Student: The target is bacterial isopentenyl-diphosphate delta-isomerase: MNNIKIHKQKIDLESRNQIEFFDVTENVQEIIDASGVREGNVVVFTPHTTMGVVINHNEPMLMQDFMRILYRLAPMDDRYGHDLFELRKTSKSDGRSNGHSHCKSFLVGVSQTIPIEKGKLLLTEKQSVFAVEFDGARKRDVIVQVMGI

The starting design is a 70-residue minibinder: NEFEEALRSFAEEGGEEGRELAAKLKAQDDENDEDEKKGKKQRRYQMPKKDVPILDRLIELAYEEAREEQ

Folding the sequences together gives this model.
């Protein structure tokens, strides 16, 4: 009788820029390998409300298109109600307003679940797992939880 | 490949800004390739906010040229 395994590990990321995509597919696969799980699911999750987790094609021009769309849909220069509340509470010493970053996170989501088959992420050749920074530069965590047999 | 062809087009048609942006994108790709040779597992992609209008314009120019060639 095979018991369900649960294995959880973090990926540590350090962004250098306001918006930054990290292809973490290999990191996730290595965590699956370490877990010994052959059949099951993996959850890739960020606990940060100014980050996202998405699956798409790692193609260099398309990556630029994703960033262009993110800047367009939730512009950094817009006036967000979130930022007004922070402005009233703080000095201007930090200078940052991150309402746009929360909105970007809201638009893309913080979690993806991927099947595991024969010990491998069930992804096509055109699918990579990205962790996305929307409020860099910062240190961030991505949680990877593997569950199965 | 299509990425390198796009960069060449940006450099040839986008003036100084096009050449600079193409070089930035090439450098980012080269850094990812070098990191992979050193065993790093993560490819990274970013674009400063200031480059967005430049890339918007370069893409529009590329589409205009493609339409004129039809």
């Amino acid at each position: 009788m095979n018991n369900i395994k649960i294995h959880k590990q973090k990926i540590d990321l350090e962004s250098r820029n306001q918006i930054e995509f990290f292809d973490v597919t290999e990191n996730v696969q290595e965590i699956i390998d370490a877990s010994g799980v052959r059949e099951g699911n993996v959850v890739v999750f960020t606990p940060h409300t100014t980050m996202g987790v998405v699956i798409n094609h790692n193609e260099p021009m398309l990556m630029q298109d994703f960033m262009r769309i993110l800047y367009r849909l939730a512009p950094m220069d817009d006036r967000y109600g979130h930022d007004l509340f922070e402005l009233r509470k703080t000095s201007k010493s930090d200078g940052r307003s991150n309402g746009h970053s929360h909105c970007k996170s809201f638009l893309v989501g913080v979690s993806q679940t991927i099947p595991i088959e024969k010990g491998k992420l069930l992804l096509t050749e055109k699918q990579s797992v990205f962790a996305v920074e929307f409020d860099g530069a910062r240190k961030r965590d991505v949680i990877v939880q593997v569950m199965g047999i | 490949n299509e990425f390198e062809e796009a960069l060449r087009s940006f450099a040839e048609e986008g003036g100084e800004e096009g050449r600079e942006l193409a070089a930035k994108l090439k450098a980012q790709d080269d850094e990812n390739d070098e990191d992979e040779k050193k065993g790093k597992k993560q490819r990274r992609y970013q674009m400063p906010k200031k480059d967005v209008p430049i890339l918007d314009r370069l893409i529009e120019l590329a589409y205009e040229e493609a339409r004129e060639e039809q």

Tutor: Every binding verdict here is a prediction from a modeled interface, with structures and outcomes alike computed, not measured.

Student: With the starting design as the reference, is P48L a neutral substitution as far as binding goes?

Tutor: No, it's predicted to be very detrimental. Pro48, in the binder's loop, only grazes target Tyr71, yet with leucine there the binder has no reliable placement. So slight a contact doesn't explain the loss. Perhaps proline's rigid ring holds the loop in a useful shape.

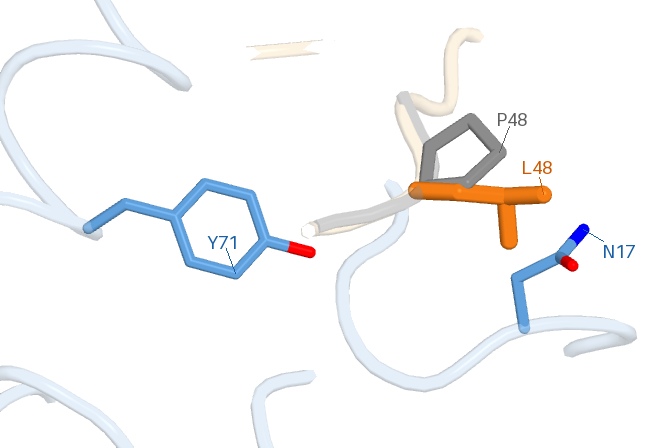
P48L near target Asn17 and Tyr71, with the old side chain gray, the new one orange and target residues blue. The close-ups each come from a single predicted structure, whose polar contacts are dashed; the text follows the consensus of the predictions, so the two can differ.

Student: Would you expect F3H+Q46D+M47F to help this binder engage the target?

Tutor: No, it should hinder engagement severely. In the reference, binder Phe3 rests on target Pro60 and Met61, binder Gln46 on target Asn17 and Glu20, and binder Met47 on target Gln64, Met67 and Arg68. The candidate has no convincing bound arrangement. Aspartate might repel target Glu20, but no single substitution can be blamed.

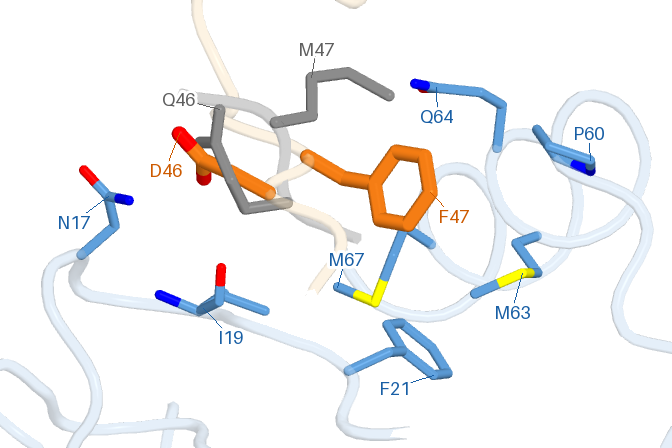
M47F and Q46D, with target residues including Asn17, Gln64 and Met67.

Student: Would swapping the reference for R43N+Y45I+I59D improve our hit?

Tutor: No, a major setback is predicted, and the binder's position becomes uncertain. In the reference, binder Arg43 and Tyr45 pair backbone to backbone with target Asp23 and Phe21. The tyrosine also lies against target Phe21, Asn58 and Met63, hydrogen-bonding to the asparagine, while binder Ile59 meets target Arg68. Losing the aromatic ring could be costly, though the substitutions can't be separated.

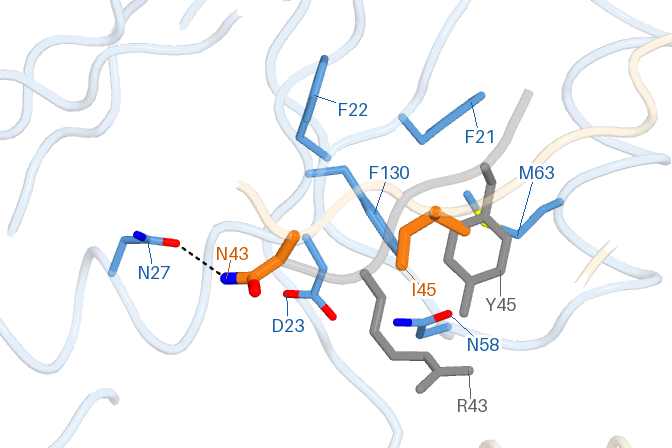
Y45I and R43N, with target residues including Phe21, Asp23, Asn58 and Met63.

Student: How does P48M fare compared with the reference?

Tutor: It's predicted to fare worse. Methionine only brushes target Asn17 and Tyr71, adding little to proline's faint contact. Both leucine and methionine fall short here, which supports the idea that proline matters through backbone shape.

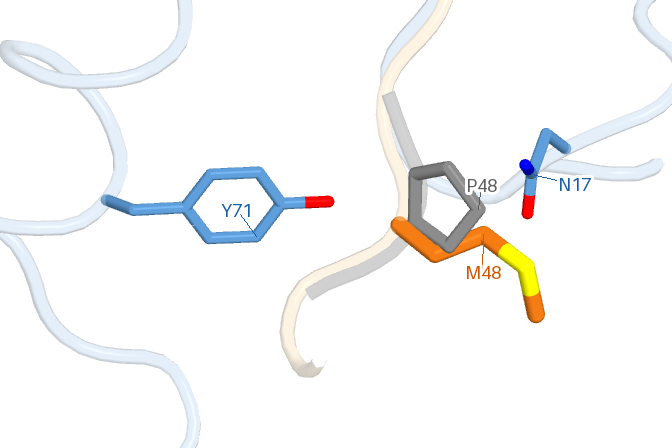
P48M beside target Asn17 and Tyr71.

Student: Is Q42M neutral for binding?

Tutor: No, it's predicted to be beneficial. Gln42, in the binder's loop, touches and hydrogen-bonds to target Asn27. Methionine gives that up and settles against target Leu13, Phe22 and Val24. Covering this hydrophobic patch is probably worth more than a hydrogen bond that water could also supply. This candidate becomes the reference.

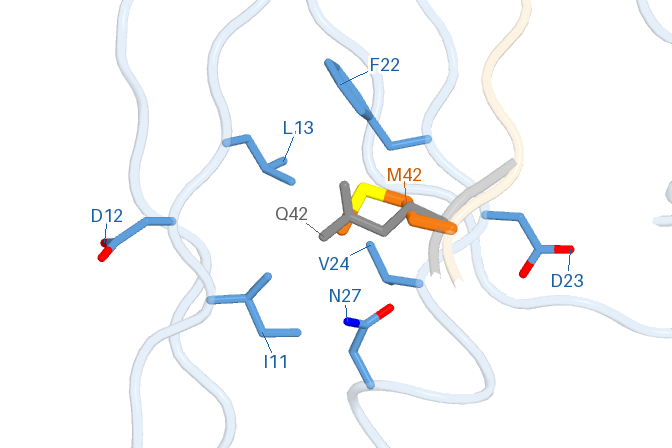
Q42M, with target residues including Leu13, Phe22, Val24 and Asn27.

Student: Would you expect Q46T to help engagement?

Tutor: Yes, it should help. The loop's glutamine lies against target Asn17 and Glu20. Threonine keeps the first contact and hydrogen-bonds to the backbone of target Ile19, while binder Tyr45 gains contact with target Pro60. A hydroxyl on a short side chain may anchor the loop with little loss of freedom. The reference now carries Q42M+Q46T.

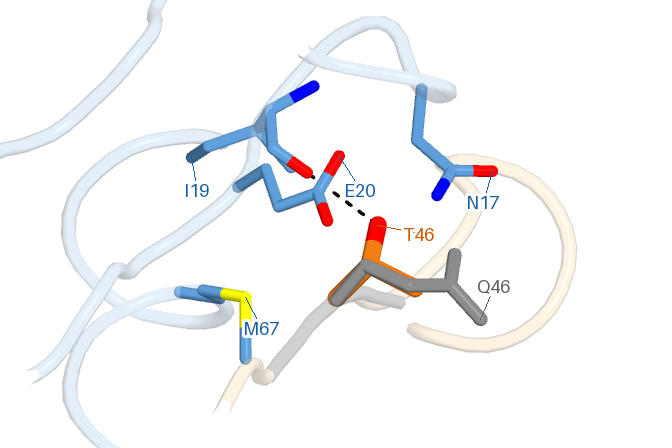
Q46T among target Asn17, Ile19, Glu20 and Met67.

Student: Would moving to the V52Y candidate improve our hit?

Tutor: No, the prediction is a setback. Val52, in the binder's third helix, sits against target Tyr71, whereas tyrosine contacts target Met67. Despite gains elsewhere, binder Met47 loses its contacts with target Met67 and Arg68 and its backbone hydrogen bond to target Tyr71. The larger ring seems to crowd out its neighbor.

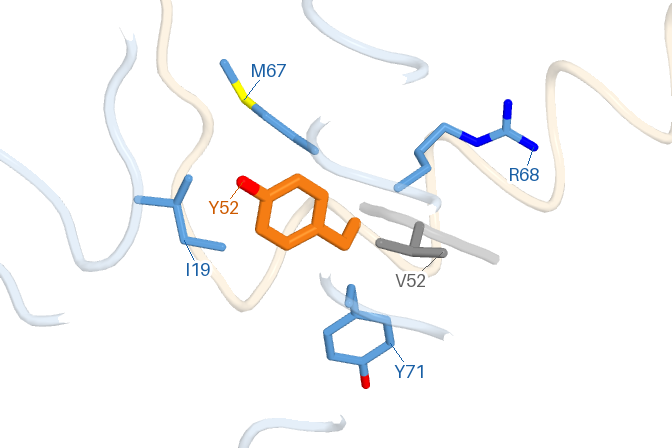
V52Y among target Ile19, Met67, Arg68 and Tyr71.

Student: How does R44L fare against the reference?

Tutor: Worse, by prediction. Arg44 in the binder's loop makes a salt bridge with target Glu20, hydrogen-bonds to the backbone of target Glu14, and lies along target Arg16 and Phe22. Leucine keeps only the phenylalanine contact. Arginine's interactions apparently outweigh the cost of sitting near the like charge of target Arg16.

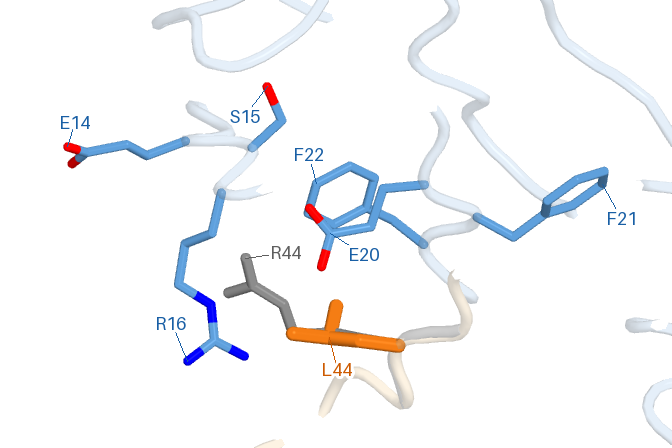
R44L, with target residues including Glu14, Arg16, Glu20 and Phe22.

Student: Is K41R+T46G+D56N a neutral change?

Tutor: No, it's computed to be strongly detrimental. Binder position 41 moves its salt bridge from target Glu30 to Glu26. Glycine loses threonine's hydrogen bond to target Ile19, although binder Met47 gains a backbone bond there. Binder Asp56 trades salt bridges with target Arg68 and Arg72 for asparagine's hydrogen bond to Arg68. A looser loop and the lost charge may both contribute.

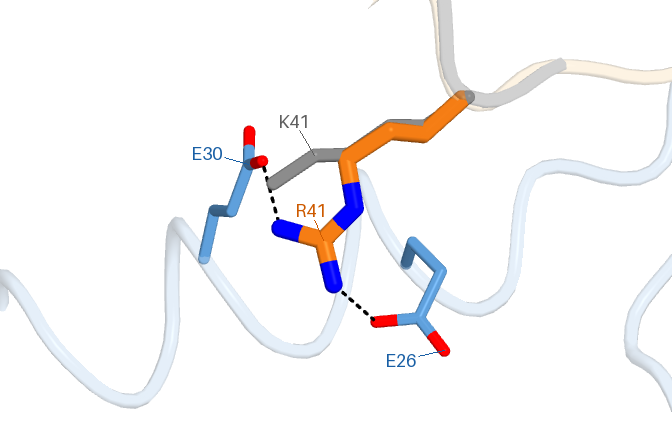
K41R beside target Glu26 and Glu30.

Student: Would you expect F3Y+R44K+V52T to help the binder engage?

Tutor: No, it should hinder engagement greatly, and no dependable complex emerges. Hydroxyls arrive where binder Phe3 meets target Pro60 and Met61 and where binder Val52 meets target Tyr71. Lysine keeps the charge of binder Arg44 but may not reproduce its hydrogen bonding. Each substitution looks conservative, and their separate costs are unknown.

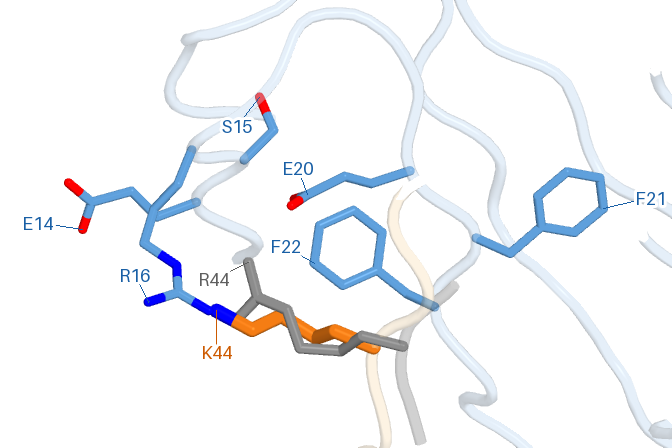
R44K, with target residues including Glu14, Arg16, Glu20 and Phe22.

Student: Would replacing the reference with F3I be an improvement?

Tutor: No, a predicted setback. Phe3, in the binder's first helix, spans target Pro60 and Met61, while isoleucine reaches only the proline. The broad aromatic ring probably covers this nonpolar surface better.

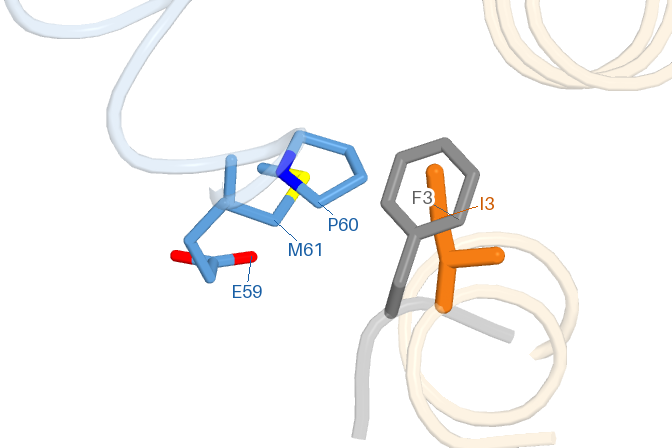
F3I near target Glu59, Pro60 and Met61.

Student: Could you describe how D56W fares compared with the reference?

Tutor: It's predicted to fare far worse. Asp56, in the binder's third helix, forms salt bridges with target Arg68 and Arg72; tryptophan merely leans on Arg68. Binder Met47 also loses contact with target Gln64 and Arg68, and binder Tyr45 with target Pro60. This positive patch seems to prefer a small acidic partner, consistent with the earlier candidate containing D56N.

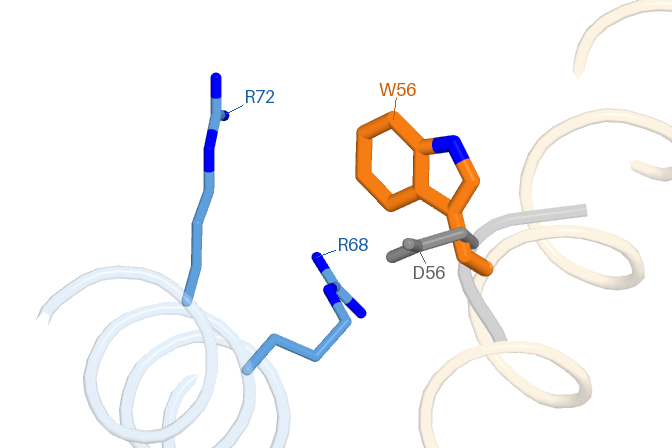
D56W beside target Arg68 and Arg72.

Student: Is E13L+D29E+M47L neutral as far as binding goes?

Tutor: No, it's predicted to be beneficial. Binder position 13 has no lasting target contact before or after. In the second helix, binder Glu29 rests on target Pro60, which the shorter aspartate hardly reaches. Binder Leu47 keeps the contact with target Met67 and the backbone hydrogen bond to target Tyr71, but leaves target Gln64 and Arg68. Meanwhile, binder Thr46 gains a backbone hydrogen bond to target Gln64, and binder Asp56 loses its bridge to target Arg72. The credit can't be divided, and all three substitutions join the reference.

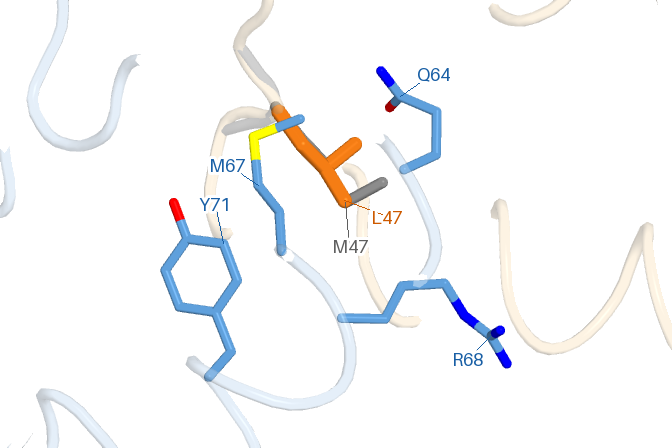
M47L among target Gln64, Met67, Arg68 and Tyr71.

Student: Would you expect K49S to help engagement?

Tutor: No, predicted engagement seems unaffected. Like Lys49 in the binder's third helix, serine touches target Tyr71 and hydrogen-bonds to it through the backbone. The contact with target Met76 and the salt bridge to target Asp77 disappear, while binder Asp56 regains target Arg72. Either that compensates or the lysine's tip contributes little. The reference keeps lysine.

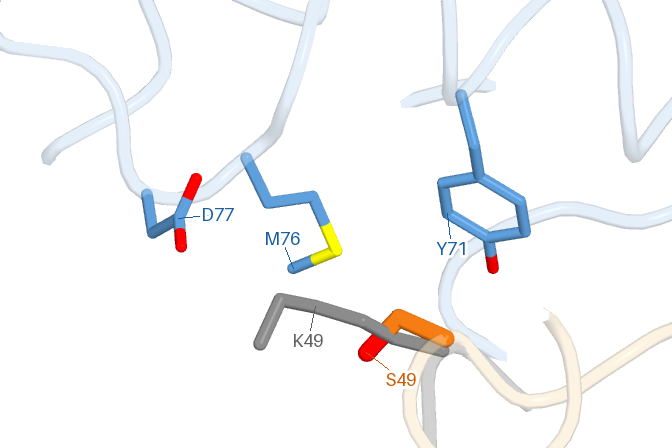
K49S near target Tyr71, Met76 and Asp77.

Student: Would swapping the reference for I59F improve our hit?

Tutor: No, it's modeled as a setback. Ile59, in the binder's third helix, contacts target Arg68. Phenylalanine keeps that and adds target Met61. Binder Leu47 also gains target Arg68, while binder Lys41 stops resting against target Glu30. These contacts don't explain the decline.

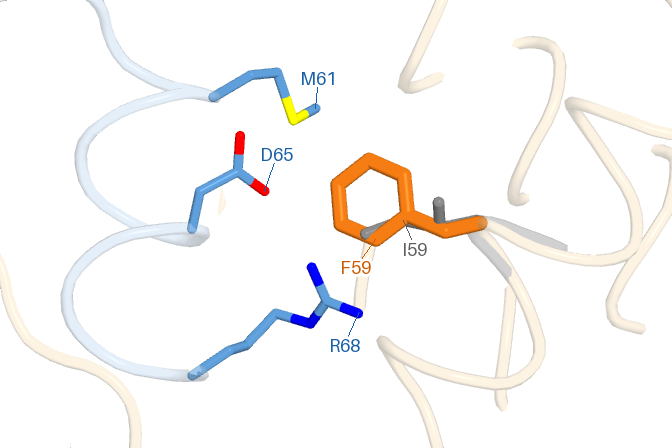
I59F among target Met61, Asp65 and Arg68.

Student: Briefly, how does L25A fare against the reference?

Tutor: It's expected to fare worse. Leu25, in the binder's second helix, presses against target Gln64, which alanine scarcely reaches. Binder Thr46 also loses its bond to that glutamine, and binder Glu29 and Tyr45 lose target Pro60. Leucine's bulk may help seat the surrounding interface.

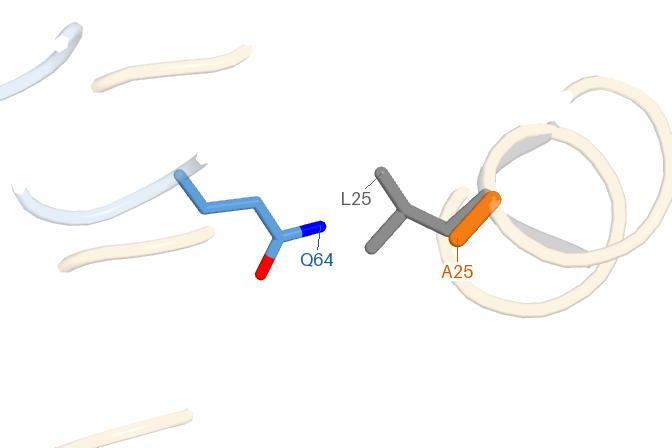
L25A beside target Gln64.

Student: Is L25V+K49H+L55E a neutral change?

Tutor: No, it's predicted to be highly detrimental, with no trustworthy placement from which to read new contacts. Valine shortens the side chain facing target Gln64, and histidine replaces the lysine paired with target Asp77. Glutamate puts a charge where binder Leu55 nestles against target Gln64 and Arg68. Disrupted packing is a plausible cause, but no substitution is isolated.

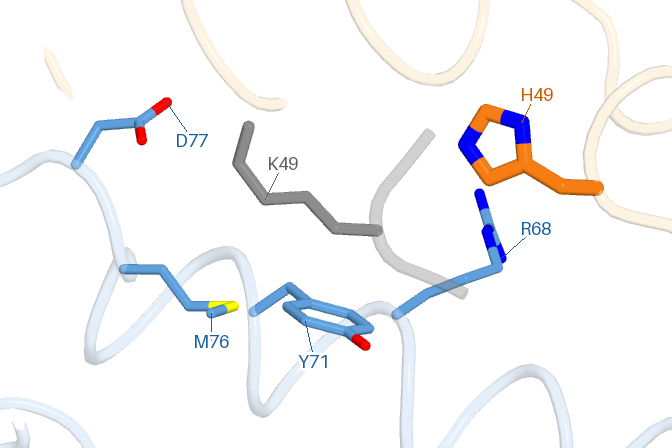
K49H laid onto the earlier design's pose, with target Arg68, Tyr71, Met76 and Asp77.

Student: Would you expect L25H to help the binder engage?

Tutor: No, it should hinder engagement severely. Histidine contacts target Gln64 just as leucine does, so the contacts leave this unexplained. Taken with alanine, it suggests that the position needs both leucine's size and its nonpolar character.

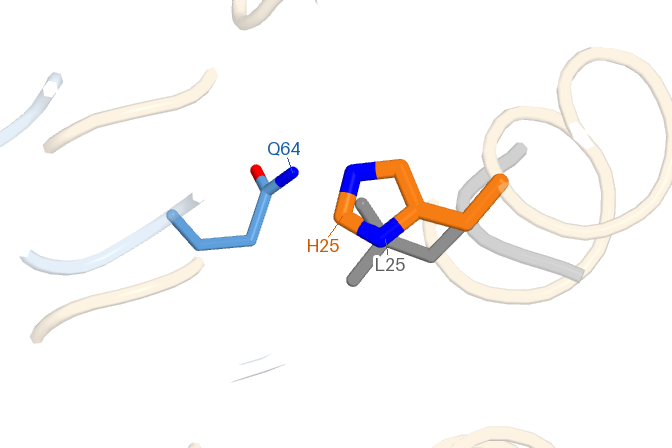
L25H beside target Gln64.

Student: Which design comes out best overall?

Tutor: The one carrying E13L+D29E+Q42M+Q46T+M47L, which has a confidently modeled interface and is predicted to bind far better than the start: NEFEEALRSFAELGGEEGRELAAKLKAQEDENDEDEKKGKKMRRYTLPKKDVPILDRLIELAYEEAREEQ

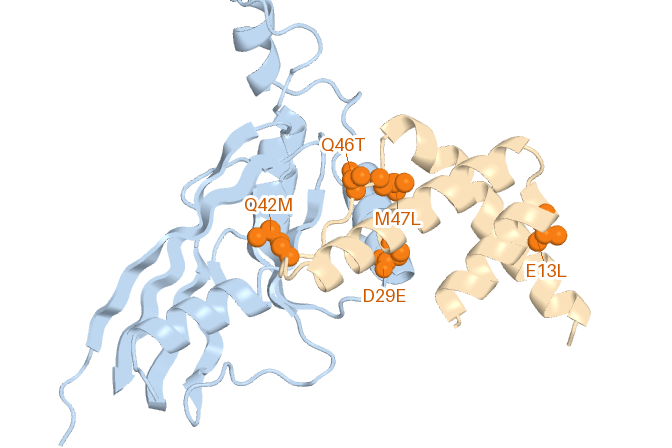
The whole final complex, with the target pale blue, the binder pale orange and side chains that differ from the start as orange spheres.

Student: So what does this target want from a binder?

Tutor: The predictions favor a loop that pairs its backbone with target Phe21 and Asp23. Along it, they favor hydrophobic Met42 against target Leu13 and Phe22, positive Arg44 opposite target Glu20, and small, polar Thr46 bonding to target Ile19. Binder Pro48 probably shapes this loop. Binder Tyr45 and Leu47 supply aromatic and aliphatic packing, though neither is assessed alone.

On the binder's helices, they favor aromatic Phe3 over target Pro60 and Met61, nonpolar Leu25 against target Gln64, compact Val52 on target Tyr71, and acidic Asp56 with aliphatic Ile59 at target Arg68. Binder position 49 tolerates serine.

They argue against replacing the binder's proline, removing its charges at 44 or 56, shrinking its side chains at 3 or 25, making 25 polar, or putting large rings at 52, 56 or 59.